# Fitting a helical minibinder to an acidic surface

A protein surface that mixes carboxylates with exposed hydrophobic side chains poses a problem of balance: a binder must cover the nonpolar groups without leaving nearby charges stripped of water and unpaired. The site examined here, on the Death-on-curing protein from Burkholderiales, was such a surface. Every structure and binding outcome below was computed, and none was measured.

Target sequence: MLDLDYVITIHDEIIRDLGGLSGFAHAGRGGVEAALHRVANHAHYAGLDDVFGIAATYAIAIARGHVFNDANKRTGLTCALTYMERQGITIPRLADLEDLMVDVADGSVSSEELAEYFSAVWELSLSR

Starting minibinder, 73 residues: NSGGGGDDEEDEELARELIILYRAAERLIRFNERFLEKARRRGDKEREARYSRKRKHWLNYRAEVAEKLAALA

In silico complex, binder last:
Amino acid sequence: MLDLDYVITIHDEIIRDLGGLSGFAHAGRGGVEAALHRVANHAHYAGLDDVFGIAATYAIAIARGHVFNDANKRTGLTCALTYMERQGITIPRLADLEDLMVDVADGSVSSEELAEYFSAVWELSLSR
Amino acid sequence: NSGGGGDDEEDEELARELIILYRAAERLIRFNERFLEKARRRGDKEREARYSRKRKHWLNYRAEVAEKLAALA
């Protein structure tokens, strides 16, 4: 599971590299903590082997949670990719993942659909 | 279809791999079909074109995998 300070570091690096308004949204640091608590709750009910589901929950909790002033979609996606990588699962960062995150953030892509996408792309990378 | 005795293990392993790729391609086809339909409902022509291209890509990929599987039969 990703810790709070690491998630904030991911966000701050994205802002440094790509620009935007730094800092937390109106809920402050506690908004990020609440988002990570939702991820931990999902992992508790779904089980720690639900790697793609947990990753999708990271993406959604941050992107829909409006926990930072800017870069919520990019931070959410990067957290999901980082979580999967720590589990030994490397998802290639495709250009259409950022476009997909727009649809994730507006609610038209569900958590289950995003997890399915991660799983399908990972299966393609298993070919040797 | 008559493979040599030494080829059968390689063919079986390749077939198992190709089945995984076929299934993954099917999942991506269905995923892009879902988003294509959502884009059509919104009137979002840019997304419609993108998801249509992605769907065609994975249809072609699946066809190539199916052809390779048939060659092993």

The binder's first helix lay across target Leu100, Val109, Tyr117, Ala120 and Leu124, while its second faced the acidic row of Asp96, Asp99 and Asp103 and also reached Leu124. Each round made one or more replacements in the parent, the best binder up to that point.

## 1. Position 35

Phe35 to Asp, in the first helix, was predicted to strengthen binding and was carried forward. The phenylalanine had rested against target Leu100 and Val109, whereas the aspartate sat near the like charge of Asp103, so local chemistry did not explain the gain. Contacts also shifted elsewhere: binder Ile20, Ala24 and Arg27 gained packing against target Glu123, Ala120 and Glu116, respectively, while Arg27 left target Ser119 and Lys38 lost its salt bridge to target Glu113.

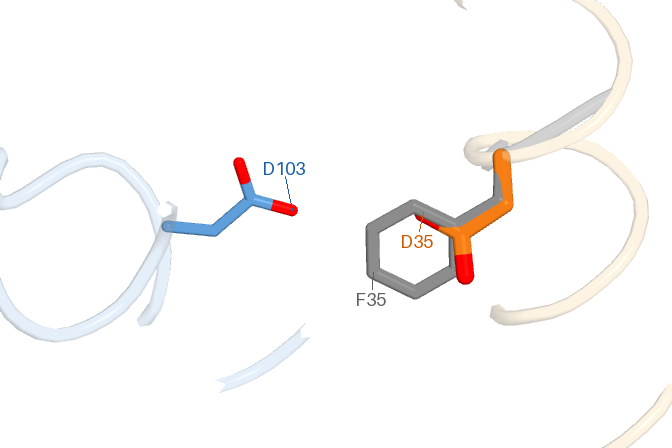
Phe35 to Asp near target Asp103, with the old binder overlaid on the new pose, the old side chain gray, the new one orange and target residues blue. The close-ups each come from a single predicted structure, whose polar contacts are dashed; some don't hold up in repeat predictions, and the text doesn't count them.

## 2. Position 50

I judged Arg50 to Lys, in the second helix, a predicted loss for binding and kept the parent. Both side chains formed salt bridges with target Asp96 and Asp99, but binder Tyr51 lost its packing against Asp96. Conserving the charge apparently did not conserve the surrounding fit.

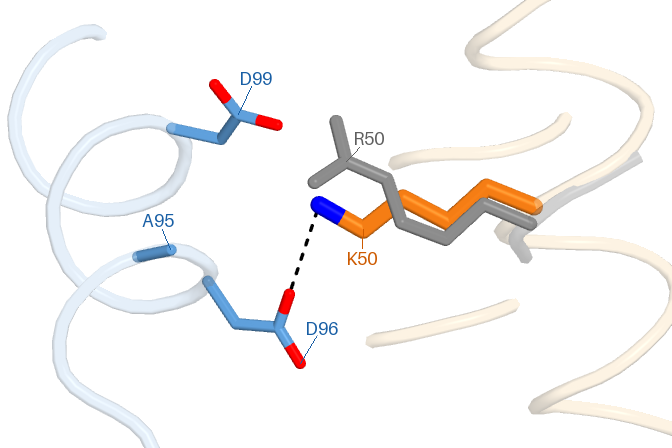
Arg50 to Lys beside target Ala95, Asp96 and Asp99.

## 3. Positions 28, 34 and 61

For Leu28 to Ile, Arg34 to Ile and Tyr61 to Phe, the predicted verdict was far worse, and the parent stood. The variant could not be placed reliably. In the parent, Leu28 had nestled among target Tyr117, Ala120, Val121 and Leu124, Arg34 had bonded to target Asp103 and Ser108, and Tyr61 had touched Leu124 and hydrogen-bonded to target Ser127. Altered branching or the removal of either polar group could have been responsible.

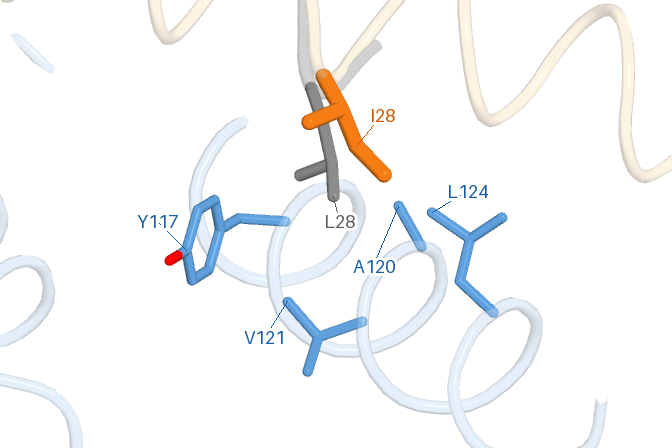
Leu28 to Ile, overlaid on the parent's pose, with target Tyr117, Ala120, Val121 and Leu124.

## 4. Positions 34, 35 and 47

Arg34 to Asp, Asp35 to Glu and Arg47 to Glu were predicted to weaken binding greatly and were discarded. No dependable pose emerged. Binder Arg34 and Arg47 had paired with target Asp103 and Asp99, respectively. Reversing both charges while keeping an acid at position 35 probably set carboxylates against carboxylates, although no single replacement could be blamed.

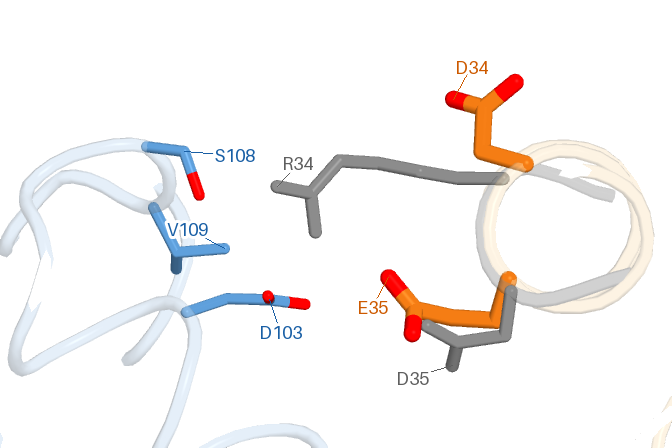
Arg34 to Asp and Asp35 to Glu, overlaid on the parent's pose, with target Asp103, Ser108 and Val109.

## 5. Position 27

I counted Arg27 to Phe as a loss in predicted binding, leaving the parent unchanged. This first-helix arginine had lain against target Glu116 and Ala120 and hydrogen-bonded to the Glu116 backbone. Phenylalanine met target Glu113, Glu116 and Tyr117, while binder Phe31 lost contact with Glu113. A ring with no donor or positive charge seemed a poorer partner for this acidic edge.

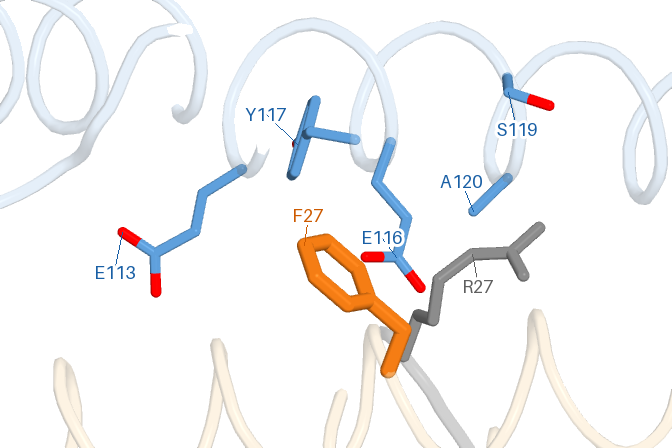
Arg27 to Phe among target Glu113, Glu116, Tyr117 and Ala120.

## 6. Position 24

For Ala24 to Met, the computed verdict was far worse, and alanine stayed. Its methyl group had fitted against target Ala120 and Leu124, whereas the variant had no credible bound arrangement. The first helix probably approached the target too closely here to accommodate a long side chain.

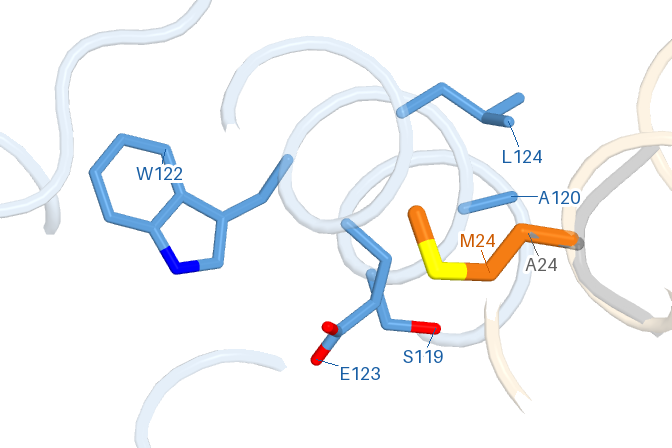
Ala24 to Met, overlaid on the parent's pose, near target Ala120, Glu123 and Leu124.

## 7. Positions 24, 27 and 28

Ala24 to Leu, Arg27 to Lys and Leu28 to Lys were expected to make binding much weaker and were dropped. Without a trustworthy pose, the causes remained inseparable. Leucine may have crowded target Ala120 and Leu124, Lys27 may have missed the target Glu116 backbone, and Lys28 would have brought charge into the target's nonpolar patch around Tyr117 and Val121.

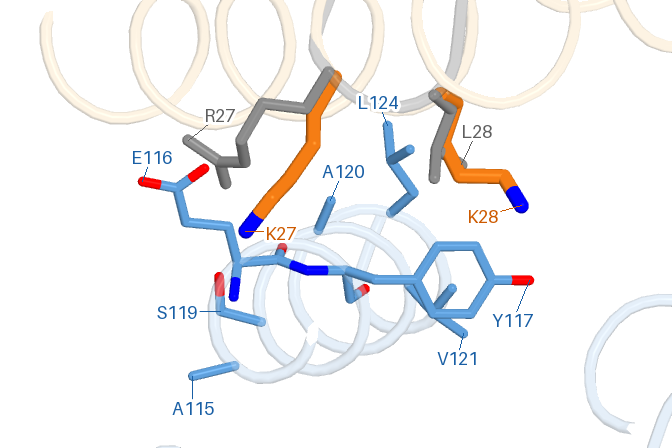
Leu28 to Lys and Arg27 to Lys, overlaid on the parent's pose, near target Glu116, Tyr117, Ala120 and Leu124.

## 8. Positions 31, 50 and 54

I rated Phe31 to Trp, Arg50 to Lys and Lys54 to Arg a large predicted loss and retained the parent. The variant's placement was uncertain. Binder Phe31 had fitted among target Leu100, Glu113 and Tyr117, and both basic residues had paired with target Asp96. The larger indole may have been too bulky, but Lys50 had already been unfavorable alone.

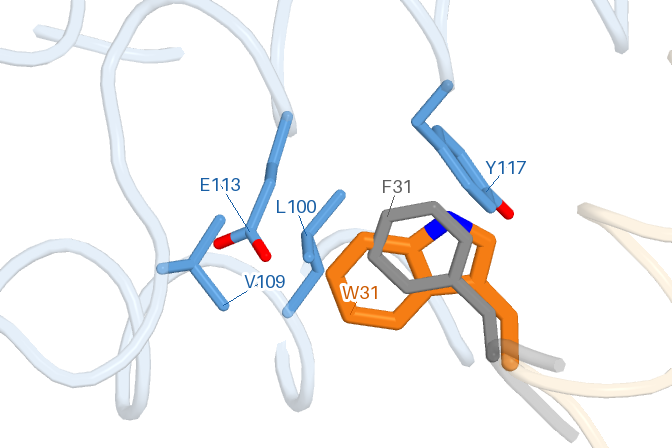
Phe31 to Trp with target Leu100, Val109, Glu113 and Tyr117.

## 9. Position 25

For Ala25 to Lys, the prediction was far worse, and the replacement was rejected. This first-helix alanine had only grazed target Leu124, so its contacts did not explain why the variant lacked a reliable pose. A long, charged side chain might have crowded the interface or disturbed the binder's own packing.

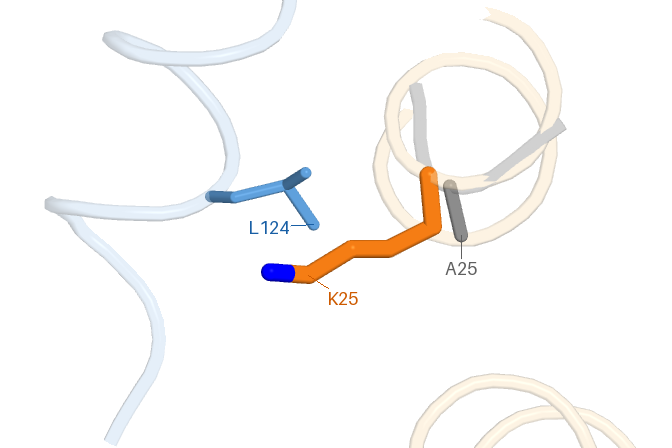
Ala25 to Lys, overlaid on the parent's pose, beside target Leu124.

## 10. Position 47

Arg47 to Leu was predicted to leave binding about the same, and the parent remained. The second-helix arginine had formed a salt bridge with target Asp99, while leucine found no lasting partner and the binder adopted a different pose. That bridge appeared dispensable, though the rearrangement may have masked its loss.

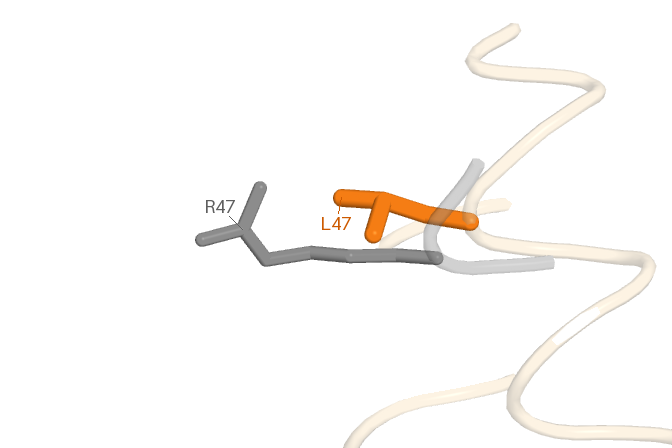
Arg47 to Leu, with the old binder overlaid on the new pose and no target residue near enough to draw.

## 11. Position 35

I judged Asp35 to His a predicted gain, and it entered the parent. Aspartate had sat near target Asp103, whereas histidine leaned on target Val109 and hydrogen-bonded to Glu113. Imidazole plausibly suited this boundary by combining a packing surface with polar nitrogens and no negative charge. Binder Arg27 also regained target Ser119 and Arg47 met target Asp103, although some first-helix packing was lost.

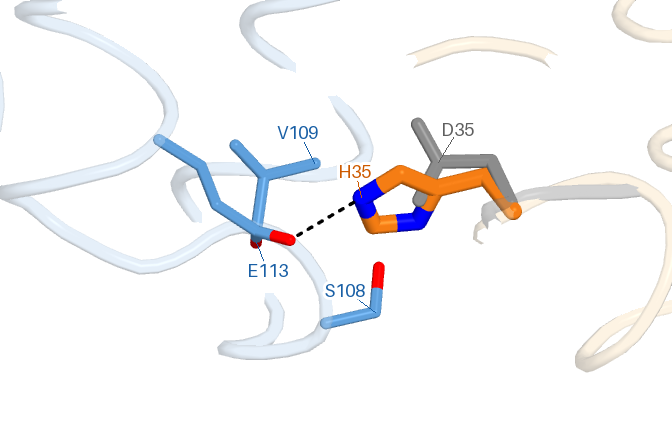
Asp35 to His, with the old binder overlaid on the new pose, near target Ser108, Val109 and Glu113.

## 12. Position 47

For Arg47 to Lys, the computed verdict was no real difference, so arginine was kept. Both formed salt bridges with target Asp103 and Asp106, and lysine exchanged packing against Asp103 for a hydrogen bond to target Ser108. Either cation seemed adequate here.

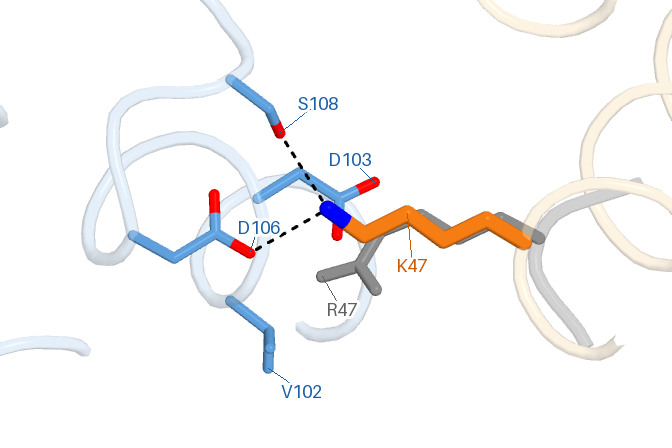
Arg47 to Lys near target Asp103, Asp106 and Ser108.

## 13. Positions 21, 54 and 58

Leu21 to Gln, Lys54 to Tyr and Trp58 to Tyr were predicted to strengthen binding, and all were adopted. Leucine had touched target Leu124 and Ser127; glutamine kept Leu124 and hydrogen-bonded to the target Leu126 backbone. On the second helix, Tyr54 preserved lysine's packing against target Asp96 and added packing and a hydrogen bond with Asp99. Tyr58 retained tryptophan's contact with Leu124 while touching and hydrogen-bonding to Asp96.

Binder Tyr61 also gained a hydrogen bond to the Leu124 backbone. Adding polar bonds while keeping most packing probably helped, but the credit belonged to the set.

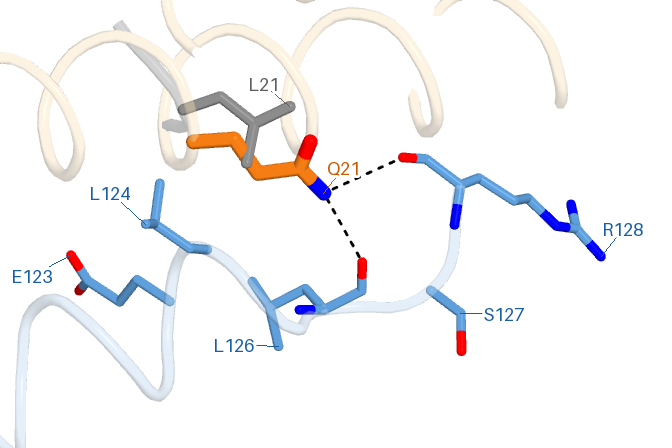
Leu21 to Gln near target Leu124, Leu126 and Ser127.

## 14. Position 50

I rated Arg50 to Lys neutral for predicted binding in this parent, which stood. Both residues lay against target Asp99 and paired with Asp103. Lysine added a hydrogen bond to the Asp99 backbone, while binder Leu28 lost target Leu124. The contrast with round 2 suggested that this replacement's cost depended on its surroundings.

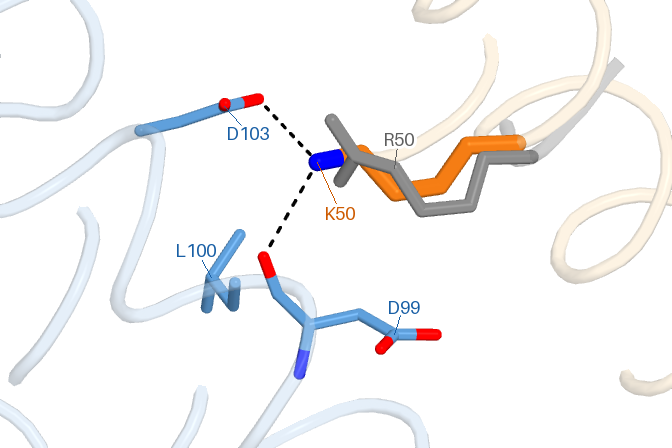
Arg50 to Lys beside target Asp99, Leu100 and Asp103.

## 15. Position 10

For Glu10 to Leu, the prediction was essentially unchanged, and glutamate stayed. Neither side chain, early in the first helix, engaged the target consistently, which probably explained why removing a charge mattered so little.

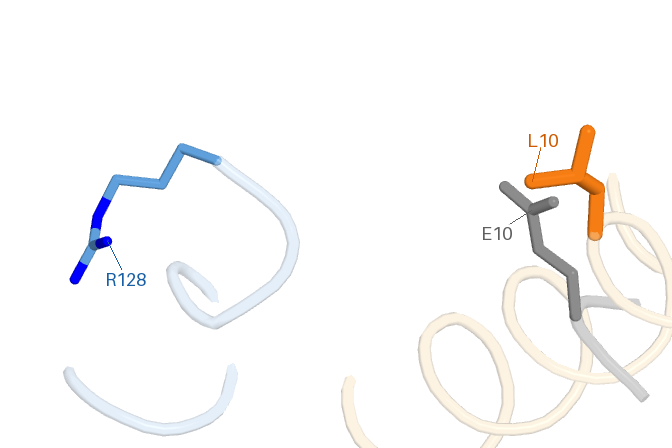
Glu10 to Leu with target Arg128.

## 16. Positions 17, 21 and 23

Glu17 to Leu, Gln21 to Lys and Arg23 to Gly were predicted to make binding stronger and were carried forward together. Glutamate had merely brushed target Ser127 and Arg128, whereas leucine settled against Leu126 and Ser127. Binder Lys21 kept glutamine's contacts and extended them, packing against both target Leu124 and Leu126 and hydrogen-bonding to their backbones.

Position 23 had no persistent target partner before or after, and binder Arg53 gained a salt bridge with target Asp99. Better coverage of the target's tail was a plausible cause, though no replacement was tested alone.

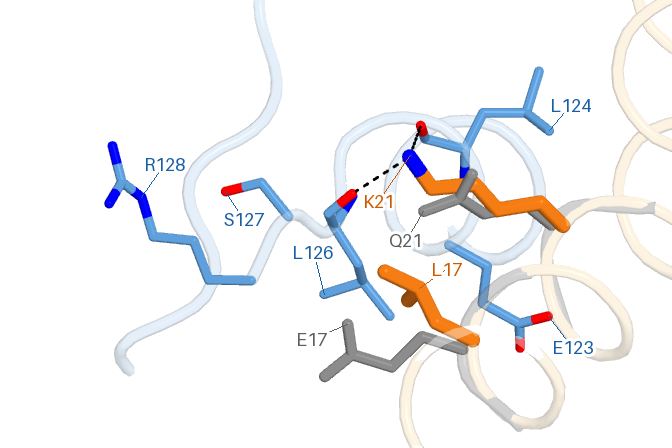
Gln21 to Lys and Glu17 to Leu near target Leu124, Leu126, Ser127 and Arg128.

## 17. Position 24

I counted Ala24 to Tyr as a predicted loss and kept the parent. Tyrosine still touched target Ala120 but exchanged Leu124 for Glu123. Binder Ile20 lost Glu123, and binder Leu17 shifted from target Leu126 and Ser127 to Arg128. Crowding again seemed likely, although size alone could not explain why methionine had cost an earlier parent more.

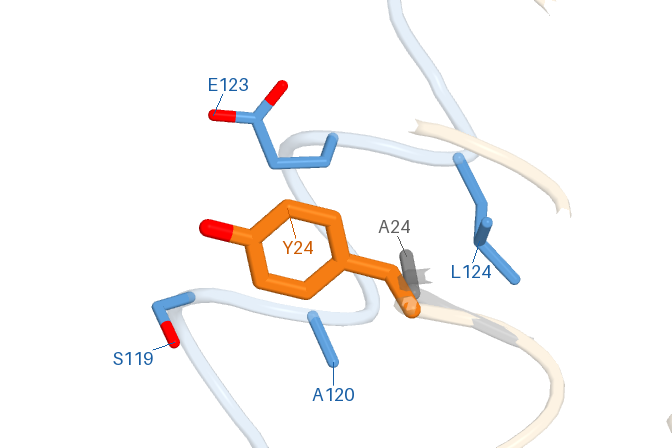
Ala24 to Tyr among target Ser119, Ala120, Glu123 and Leu124.

## What the predictions favored

The best design came from round 16 and included the replacements of rounds 11 and 13, with Lys21 superseding glutamine. Its interface was confidently modelled, and its predicted binding was far better than that of the starting design.

Final sequence: NSGGGGDDEEDEELARLLIIKYGAAERLIRFNERHLEKARRRGDKEREARYSRYRKHYLNYRAEVAEKLAALA

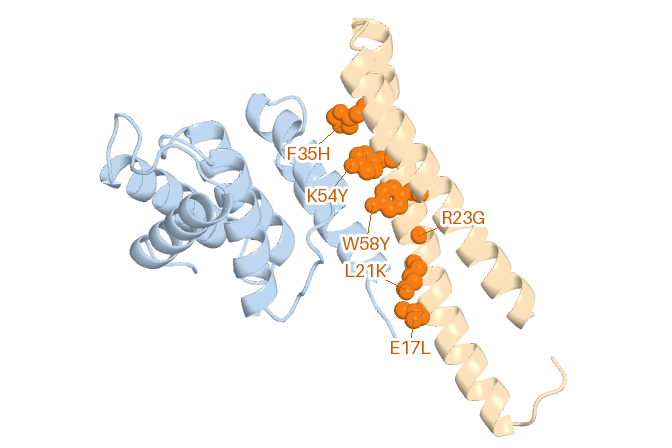
The final complex, with the target pale blue, the binder pale orange and side chains that differ from the start as orange spheres.

The predictions favored a closely fitted nonpolar center: binder Ala24 against target Ala120 and Leu124, a small Ala25 beside it, and Leu28 and Phe31 around target Tyr117. Around this center, they favored side chains that could both pack and hydrogen-bond, namely binder His35 near target Val109 and Glu113, Tyr54 and Tyr58 along target Asp96, and Lys21 and Tyr61 at the target Leu124 backbone. Binder Leu17 extended the packing onto the target's tail.

Arginines at binder positions 27, 34, 47, 50 and 53 complemented the acidic rim, although position 47 was tolerant and position 50 depended on context. The predictions disfavored larger residues at position 24, lysine at 25 and phenylalanine at 27. Less directly, from combined replacements, they also argued against a charge at 28 and a cluster of acids facing the target's aspartates.